Interviewer: The very first residue of Immunity protein 50, a methionine, lies in the site this nanobody is modelled against.

The target is: MRITLTALHSDPSSALWVDFRCAFGEGRGQWLGAPPQVAQEHEVELSLEDEFRWQHNLWASAGPEPQMTRDKDGLHITGQLLQVDEDGGAALAIGASIILLSVQGCTRPLPGFISLLARQVSLQPLAL

The starting binder is: QVQLVESGGGSVQAGGSLRLSCVASGDISSFALMGWFRQAPGKEREGVAALIIGLGLSYYADSVKGRFTVSLDNAKNTVYLQMNSLKPEDTALYYCAAKDPSSYVDLGPLVFQYWGQGTQVTVSA

Modelled complex:
Amino acid sequence: MRITLTALHSDPSSALWVDFRCAFGEGRGQWLGAPPQVAQEHEVELSLEDEFRWQHNLWASAGPEPQMTRDKDGLHITGQLLQVDEDGGAALAIGASIILLSVQGCTRPLPGFISLLARQVSLQPLAL
Amino acid sequence: QVQLVESGGGSVQAGGSLRLSCVASGDISSFALMGWFRQAPGKEREGVAALIIGLGLSYYADSVKGRFTVSLDNAKNTVYLQMNSLKPEDTALYYCAAKDPSSYVDLGPLVFQYWGQGTQVTVSA
Repeated sequence: MRITLTALHSDPSSALWVDFRCAFGEGRGQWLGAPPQVAQEHEVELSLEDEFRWQHNLWASAGPEPQMTRDKDGLHITGQLLQVDEDGGAALAIGASIILLSVQGCTRPLPGFISLLARQVSLQPLAL
Repeated sequence: QVQLVESGGGSVQAGGSLRLSCVASGDISSFALMGWFRQAPGKEREGVAALIIGLGLSYYADSVKGRFTVSLDNAKNTVYLQMNSLKPEDTALYYCAAKDPSSYVDLGPLVFQYWGQGTQVTVSA
């Protein structure tokens, strides 16, 4: 996923968080690479470590437009849930990207459009 | 070191079929993703098809949906690309690629760590 960094936030515990812009809107996540600078463009791998539960932090959406927004509660993503296997392993499509998730309790027919709220978000920059 | 070797390229007329093979030197089950890319002369390398190993989920570029099929033979440590209804615009150098374990998958070339040398596909009108 291609992103542009818009802000940096340091935690006293040494965690680095970034705000970013992408093709789907705006996001925030923990930066797992070397310290970056605002306005830099990066290709990143986005990871959502949350346990998603139907109707708690993951629910139906009208779609079909992929969307990403951030607020005080976390990262909001709208995308297409392609598959949930019997162990809860799931694939979420957002544009050309697929994010692998843990999902419990989803009873809707798939594929289907969903929205989620993620709070355990990390960004791994790709080496060039 | 992981090595990927493509084979099965060649020349074919429009409407024809080819089957590409990619043999891996490492255990294919240890990858998150295996896929096929192509590069036409004067163009950037583009993702064609991929298989998410852990989920058995196939992923295709819009330009090849319904015509191309990616599959896996674990016993032979091989990924295949079946290409049907070939068009002149499918002419390219085709690469096999593999990705180390991750929760993020994409048809972008930067997410892949291992690459083959490529096999040429030529489709004449």

How should we read the edits?

Designer: Every structure and outcome here is a computed prediction, with nothing measured. Numbering is sequential along each chain, not an antibody scheme. Edits are always in the binder, and each variant is compared with the baseline, the best design so far.

Interviewer: Take L55D, S102N, Y104W and V111M. Leu55 touches target Gln83, Asp85 and Ala91; Ser102 hydrogen-bonds to target Glu45, which Val111 grazes; Tyr104 hydrogen-bonds to target Ser97 and the Met1 backbone. Would this variant outcompete the baseline?

Designer: No, plausibly it would lose badly. It has no reliable modelled pose, so contacts cannot identify the cause.

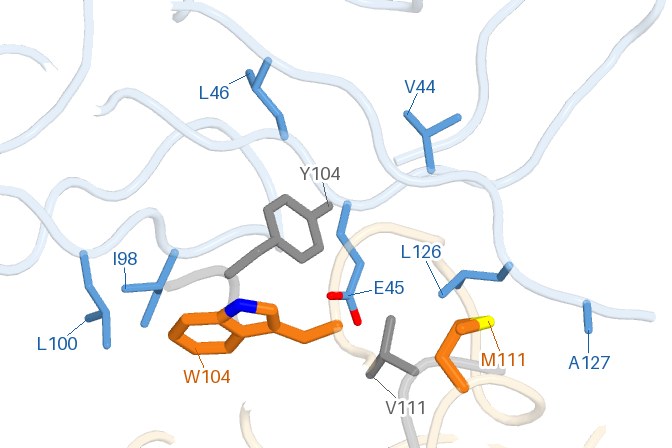
Y104W and V111M on the earlier pose near target Glu45 and Leu126, with old side chains gray, new ones orange and target residues blue. These views use one predicted model apiece and draw its polar contacts as dashes; the text counts only contacts that most of the models share.

Interviewer: Consider L55E, L57A, S102A and L110V. Leu55 and Ser102 sit as before, Leu57 rests on target Leu82, and Leu110 on target Glu43 and Leu128. Is this predicted to bind better?

Designer: No, predicted far worse, again without a dependable pose. Losing the leucines may strip away hydrophobic packing.

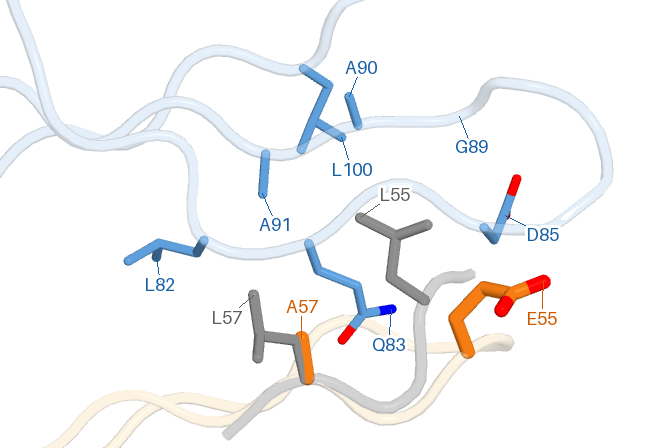
L55E and L57A on the earlier pose near target Leu82, Gln83 and Asp85.

Interviewer: Rate G54K with S103R for affinity. Gly54 has no steady contact; Ser103 hydrogen-bonds to target Ser47 and the Leu100 backbone.

Designer: Positive, most likely, and both enter the baseline. Arg103 keeps the backbone bond and adds a salt bridge to target Glu49, while Lys54 grazes target Asp85. Positive charge probably suits this acidic surface, though neither edit is isolated.

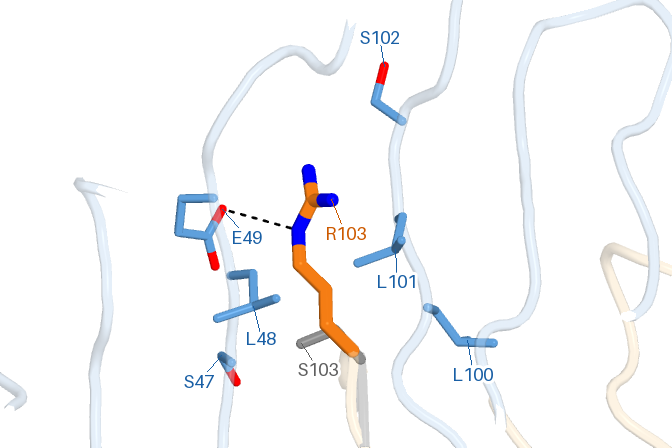
S103R beside target Ser47, Glu49 and Leu100.

Interviewer: Does Y104M with L110I cost us binding? Besides its hydrogen bonds, Tyr104 lies against target Glu45 and Leu46; Leu110 touches target Leu128.

Designer: Yes, predicted binding drops. Met104 fills much the same place without the hydrogen bonds, and Ile110 hardly reaches target Leu128. Either loss could matter.

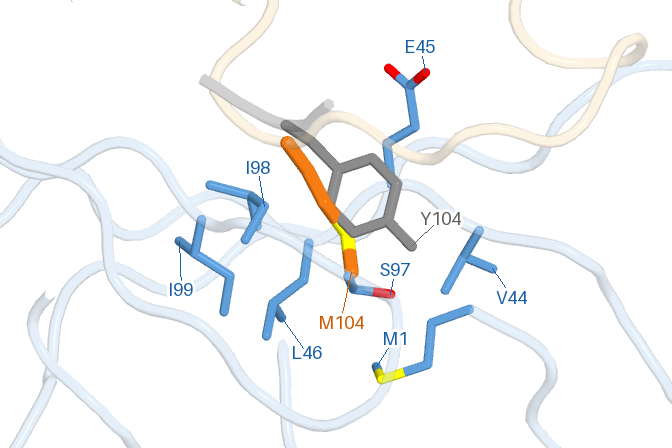
Y104M among target Met1, Leu46 and Ser97.

Interviewer: Evaluate V111I, in CDR3, where valine only brushes target Glu45 and Leu126: better, worse or equivalent?

Designer: A far better binder, as predicted, and the new baseline. Ile111 settles against target Glu45, and binder Leu110 regains contact with target Glu43. The extra carbon plausibly closes a gap; even glutamate has a nonpolar stretch to lean on.

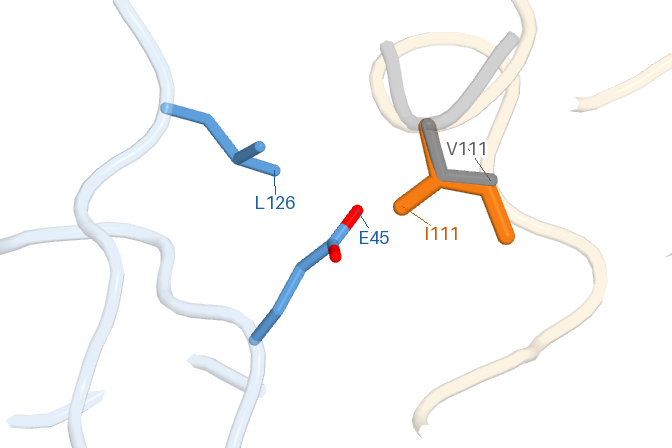
V111I beside target Glu45 and Leu126.

Interviewer: K99R replaces a lysine salt-bridged to target Glu45. Would it outcompete the baseline?

Designer: No, plausibly it would lose. Arginine keeps the modelled bridge, but binder Ile111 loses its contact with that glutamate. In this loop, the bulkier group may disturb nearby packing.

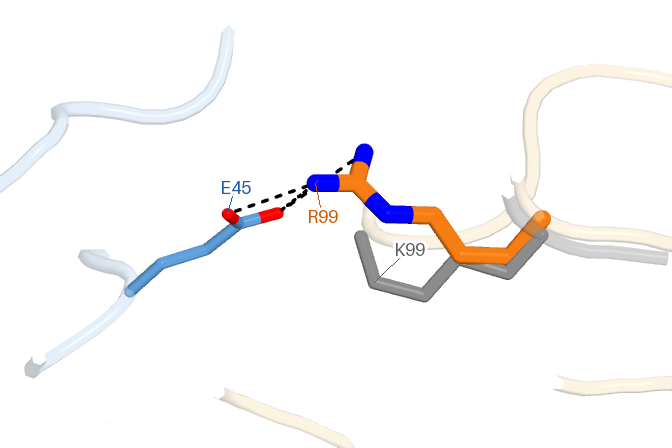
K99R beside target Glu45.

Interviewer: In Y104W with V105W, the old tyrosine bonds to target Met1 and Ser97, and the valine touches target Ile98, pairing backbones with it. Is this predicted to bind better?

Designer: No, predicted far worse. Trp104 reaches target Ile94 and Ile99, and Trp105 reaches target Leu100, but the tyrosine's hydrogen bonds vanish. Added bulk apparently cannot compensate.

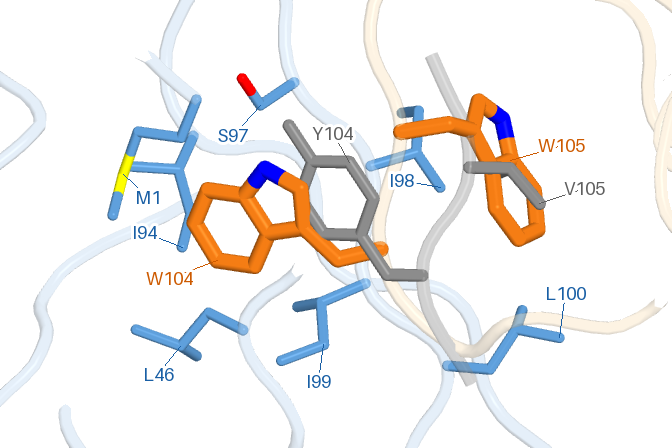
Y104W and V105W among target Met1, Ser97 and Ile98.

Interviewer: Rate F31I with G108N for affinity. Neither old residue, in CDR1 and CDR3 respectively, steadily touches the target.

Designer: Positive, most likely, so both stay. Asn108 hydrogen-bonds to target Glu43, and binder Ile111 gains target Leu126. Those contacts may help, though Ile31, still without a steady partner, could act indirectly.

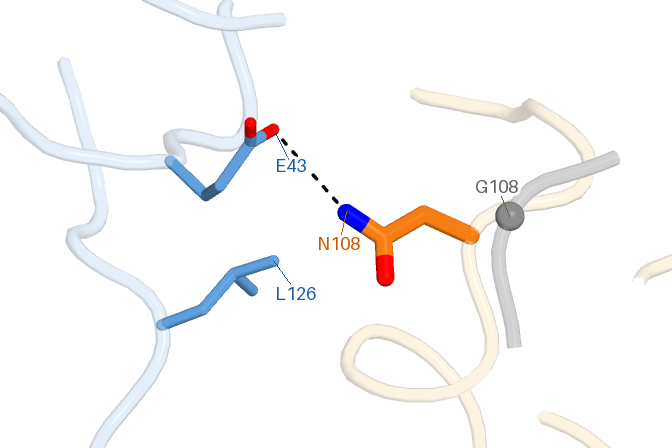
G108N near target Glu43 and Leu126.

Interviewer: Does Y104Q alone cost anything? It replaces the ring lying among target Met1, Glu45, Leu46 and Ser97.

Designer: Yes, much predicted binding is lost. Glutamine hydrogen-bonds to target Ser97 and the Leu46 backbone but loses Met1. The site seems to favor tyrosine's combination of ring, reach and hydroxyl.

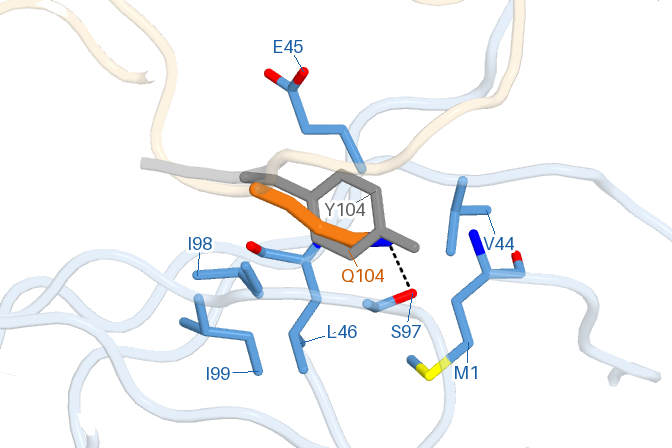
Y104Q among target Met1, Leu46 and Ser97.

Interviewer: Evaluate L55N with R103I. Leu55 bonds through its backbone to target Gln83 and touches Asp85 and Ala91; Arg103 bridges to target Glu49.

Designer: A far worse binder, by prediction. Asn55 touches only target Gln83; Ile103 meets target Ser47 and Leu100 but cannot form the bridge. Binder Ile52 also loses its packing, so both loops may contribute.

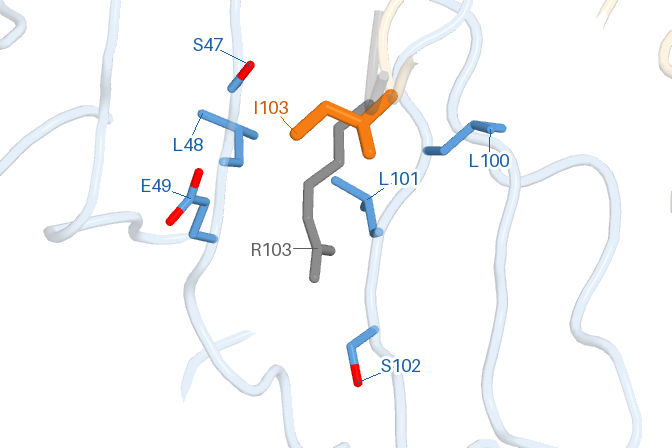
R103I beside target Ser47, Glu49 and Leu100.

Interviewer: Take K54T, S102P, R103F and L110K. Lys54 now bridges to target Asp87, Ser102 bonds to target Glu45, Arg103 bridges to target Glu49, and Leu110 touches target Leu126. Would this outcompete the baseline?

Designer: No, plausibly it would lose heavily. In the model, Pro102 meets target Leu100 and Phe103 target Ser47, while Thr54 and Lys110 only skim the surface. Losing the bonds to acidic residues is a likely cause.

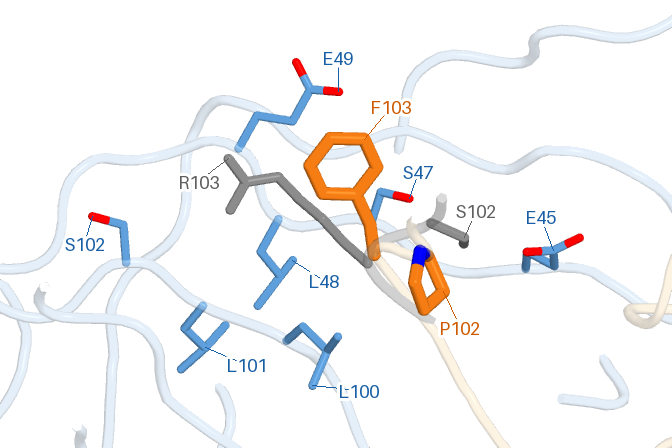
R103F and S102P near target Glu45, Glu49 and Leu100.

Interviewer: L57P, Y59W, R103F and D106S replace residues touching target Leu82, Ile98, Glu49 and, faintly, Ser97, respectively. Is this predicted to bind better?

Designer: No, predicted far worse. Pro57 shifts to target Gln83, while Trp59 and Ser106 change little. Phe103 touches target Glu49 without pairing charges, and binder Lys54 loses its bridge, again suggesting that charge matters.

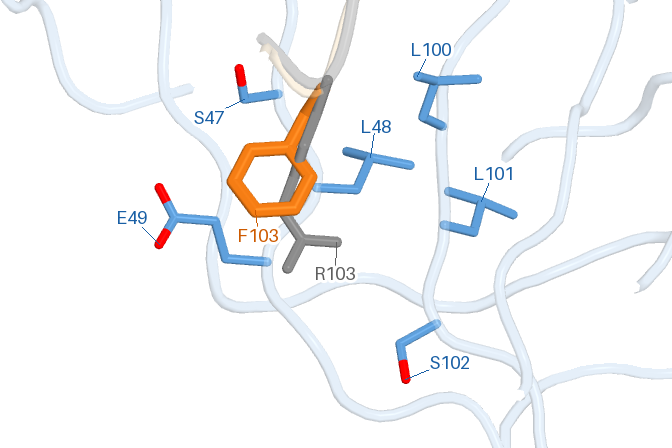
R103F beside target Ser47 and Glu49.

Interviewer: Rate V105S for affinity. Val105 now holds just its backbone hydrogen bond to target Ile98.

Designer: Null, most likely, so the baseline keeps valine. Serine makes the same bond, which probably explains the tolerance: backbone pairing uses no side-chain atoms.

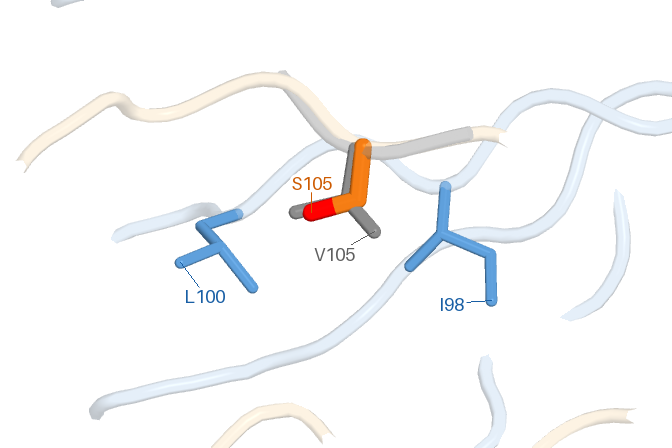
V105S beside target Ile98 and Leu100.

Interviewer: Does L57T with Y104D cost us binding? Leu57 covers target Leu82, and Tyr104 links target Met1 and Ser97.

Designer: Yes, predicted binding falls sharply, and no trustworthy pose emerges. Aspartate would remove the ring and put negative charge near target Glu45, though the threonine may share the blame.

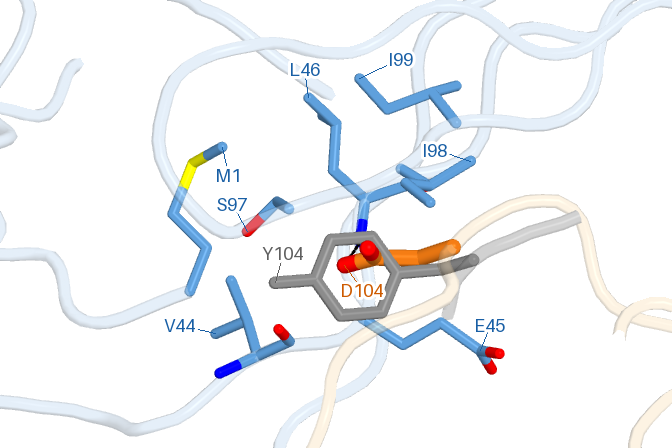
Y104D among target Met1, Glu45 and Ser97.

Interviewer: Evaluate L55R with Y59F. Leu55 still meets target Gln83, Asp85 and Ala91; Tyr59 leans on target Ile98.

Designer: Equivalent in predicted binding, so neither is kept. Arg55 bridges to target Asp85 and hydrogen-bonds to Gln83 and the Gly89 backbone; Phe59 retains target Ile98. The cost of taking arginine out of water may offset its new bonds.

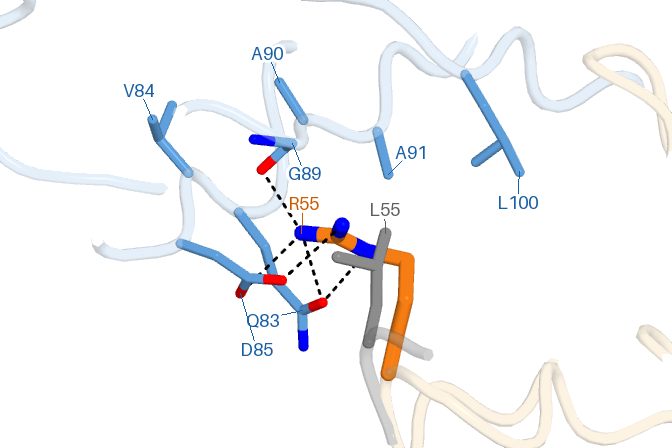
L55R among target Gln83, Asp85 and Gly89.

Interviewer: Consider K99R, D100Q, P101Y and S102A. Lys99 and Ser102 both bond to target Glu45; binder Asp100 and Pro101 lack steady contacts. Would this outcompete the baseline?

Designer: Yes, plausibly it would, and all are carried forward. Arg99 keeps the modelled bridge, Ala102 grazes target Leu100, and the middle pair still has no steady partner. Binder Lys54 gains a bridge to target Asp85 and binder Asp106 bonds to the target's Met1 backbone, though Asn108 loses its bond to target Glu43. Since K99R alone fares worse, its neighbors may reshape the loop, but the contacts don't settle this.

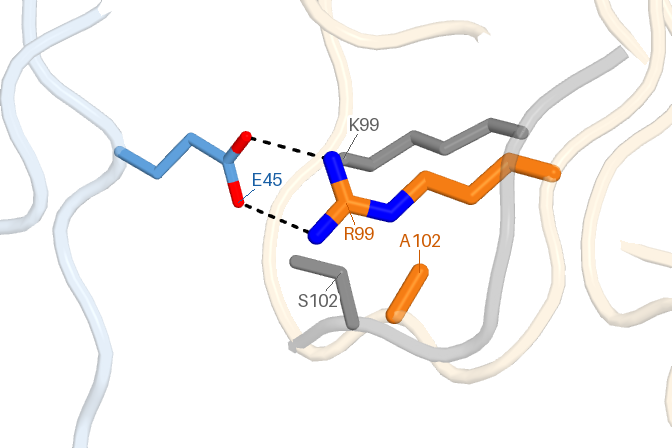
K99R and S102A beside target Glu45.

Interviewer: I52T replaces a CDR2 isoleucine nestled against target Ile98 and Leu100. Is it predicted to bind better?

Designer: No, predicted worse. Threonine only brushes target Leu100, and is probably too small and polar for this hydrophobic patch.

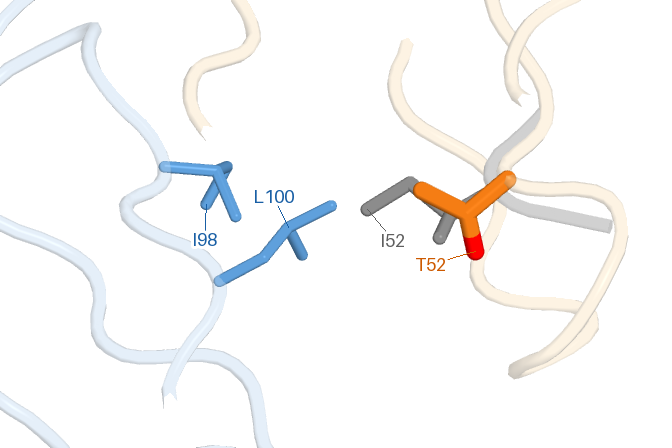
I52T beside target Ile98 and Leu100.

Interviewer: Which design comes out best overall?

Designer: The one carrying F31I, G54K, K99R, D100Q, P101Y, S102A, S103R, G108N and V111I. It is predicted to bind far better than the start, with a confidently modelled interface.

Its sequence is: QVQLVESGGGSVQAGGSLRLSCVASGDISSIALMGWFRQAPGKEREGVAALIIKLGLSYYADSVKGRFTVSLDNAKNTVYLQMNSLKPEDTALYYCAARQYARYVDLNPLIFQYWGQGTQVTVSA

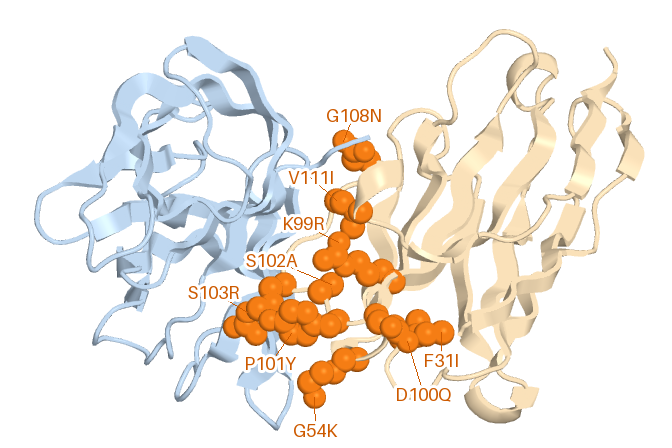
The final complex, with the target pale blue, the binder pale orange and side chains differing from the start as orange spheres.

Interviewer: What does this target want from a binder?

Designer: The predictions favor a CDR3 that pairs its backbone, at positions 103 and 105, with target Leu100 and Ile98. Serine serves as well as valine at 105, but 104 calls for tyrosine, bonded to target Met1 and Ser97.

They favor hydrophobic packing from binder Ile52 on target Ile98 and Leu100, from binder Ile111 on target Glu45 and Leu126, and probably from binder Leu57 on target Leu82. They also favor positive side chains facing the target's acids: Lys54 toward Asp85 and Asp87, Arg103 toward Glu49, and lysine or arginine at 99, depending on its neighbors, toward Glu45.

They argue against replacing binder Tyr104 or making position 52 small and polar. With less certainty, because those edits come in groups, they also disfavor acids at binder position 55 and hydrophobic replacements for Arg103.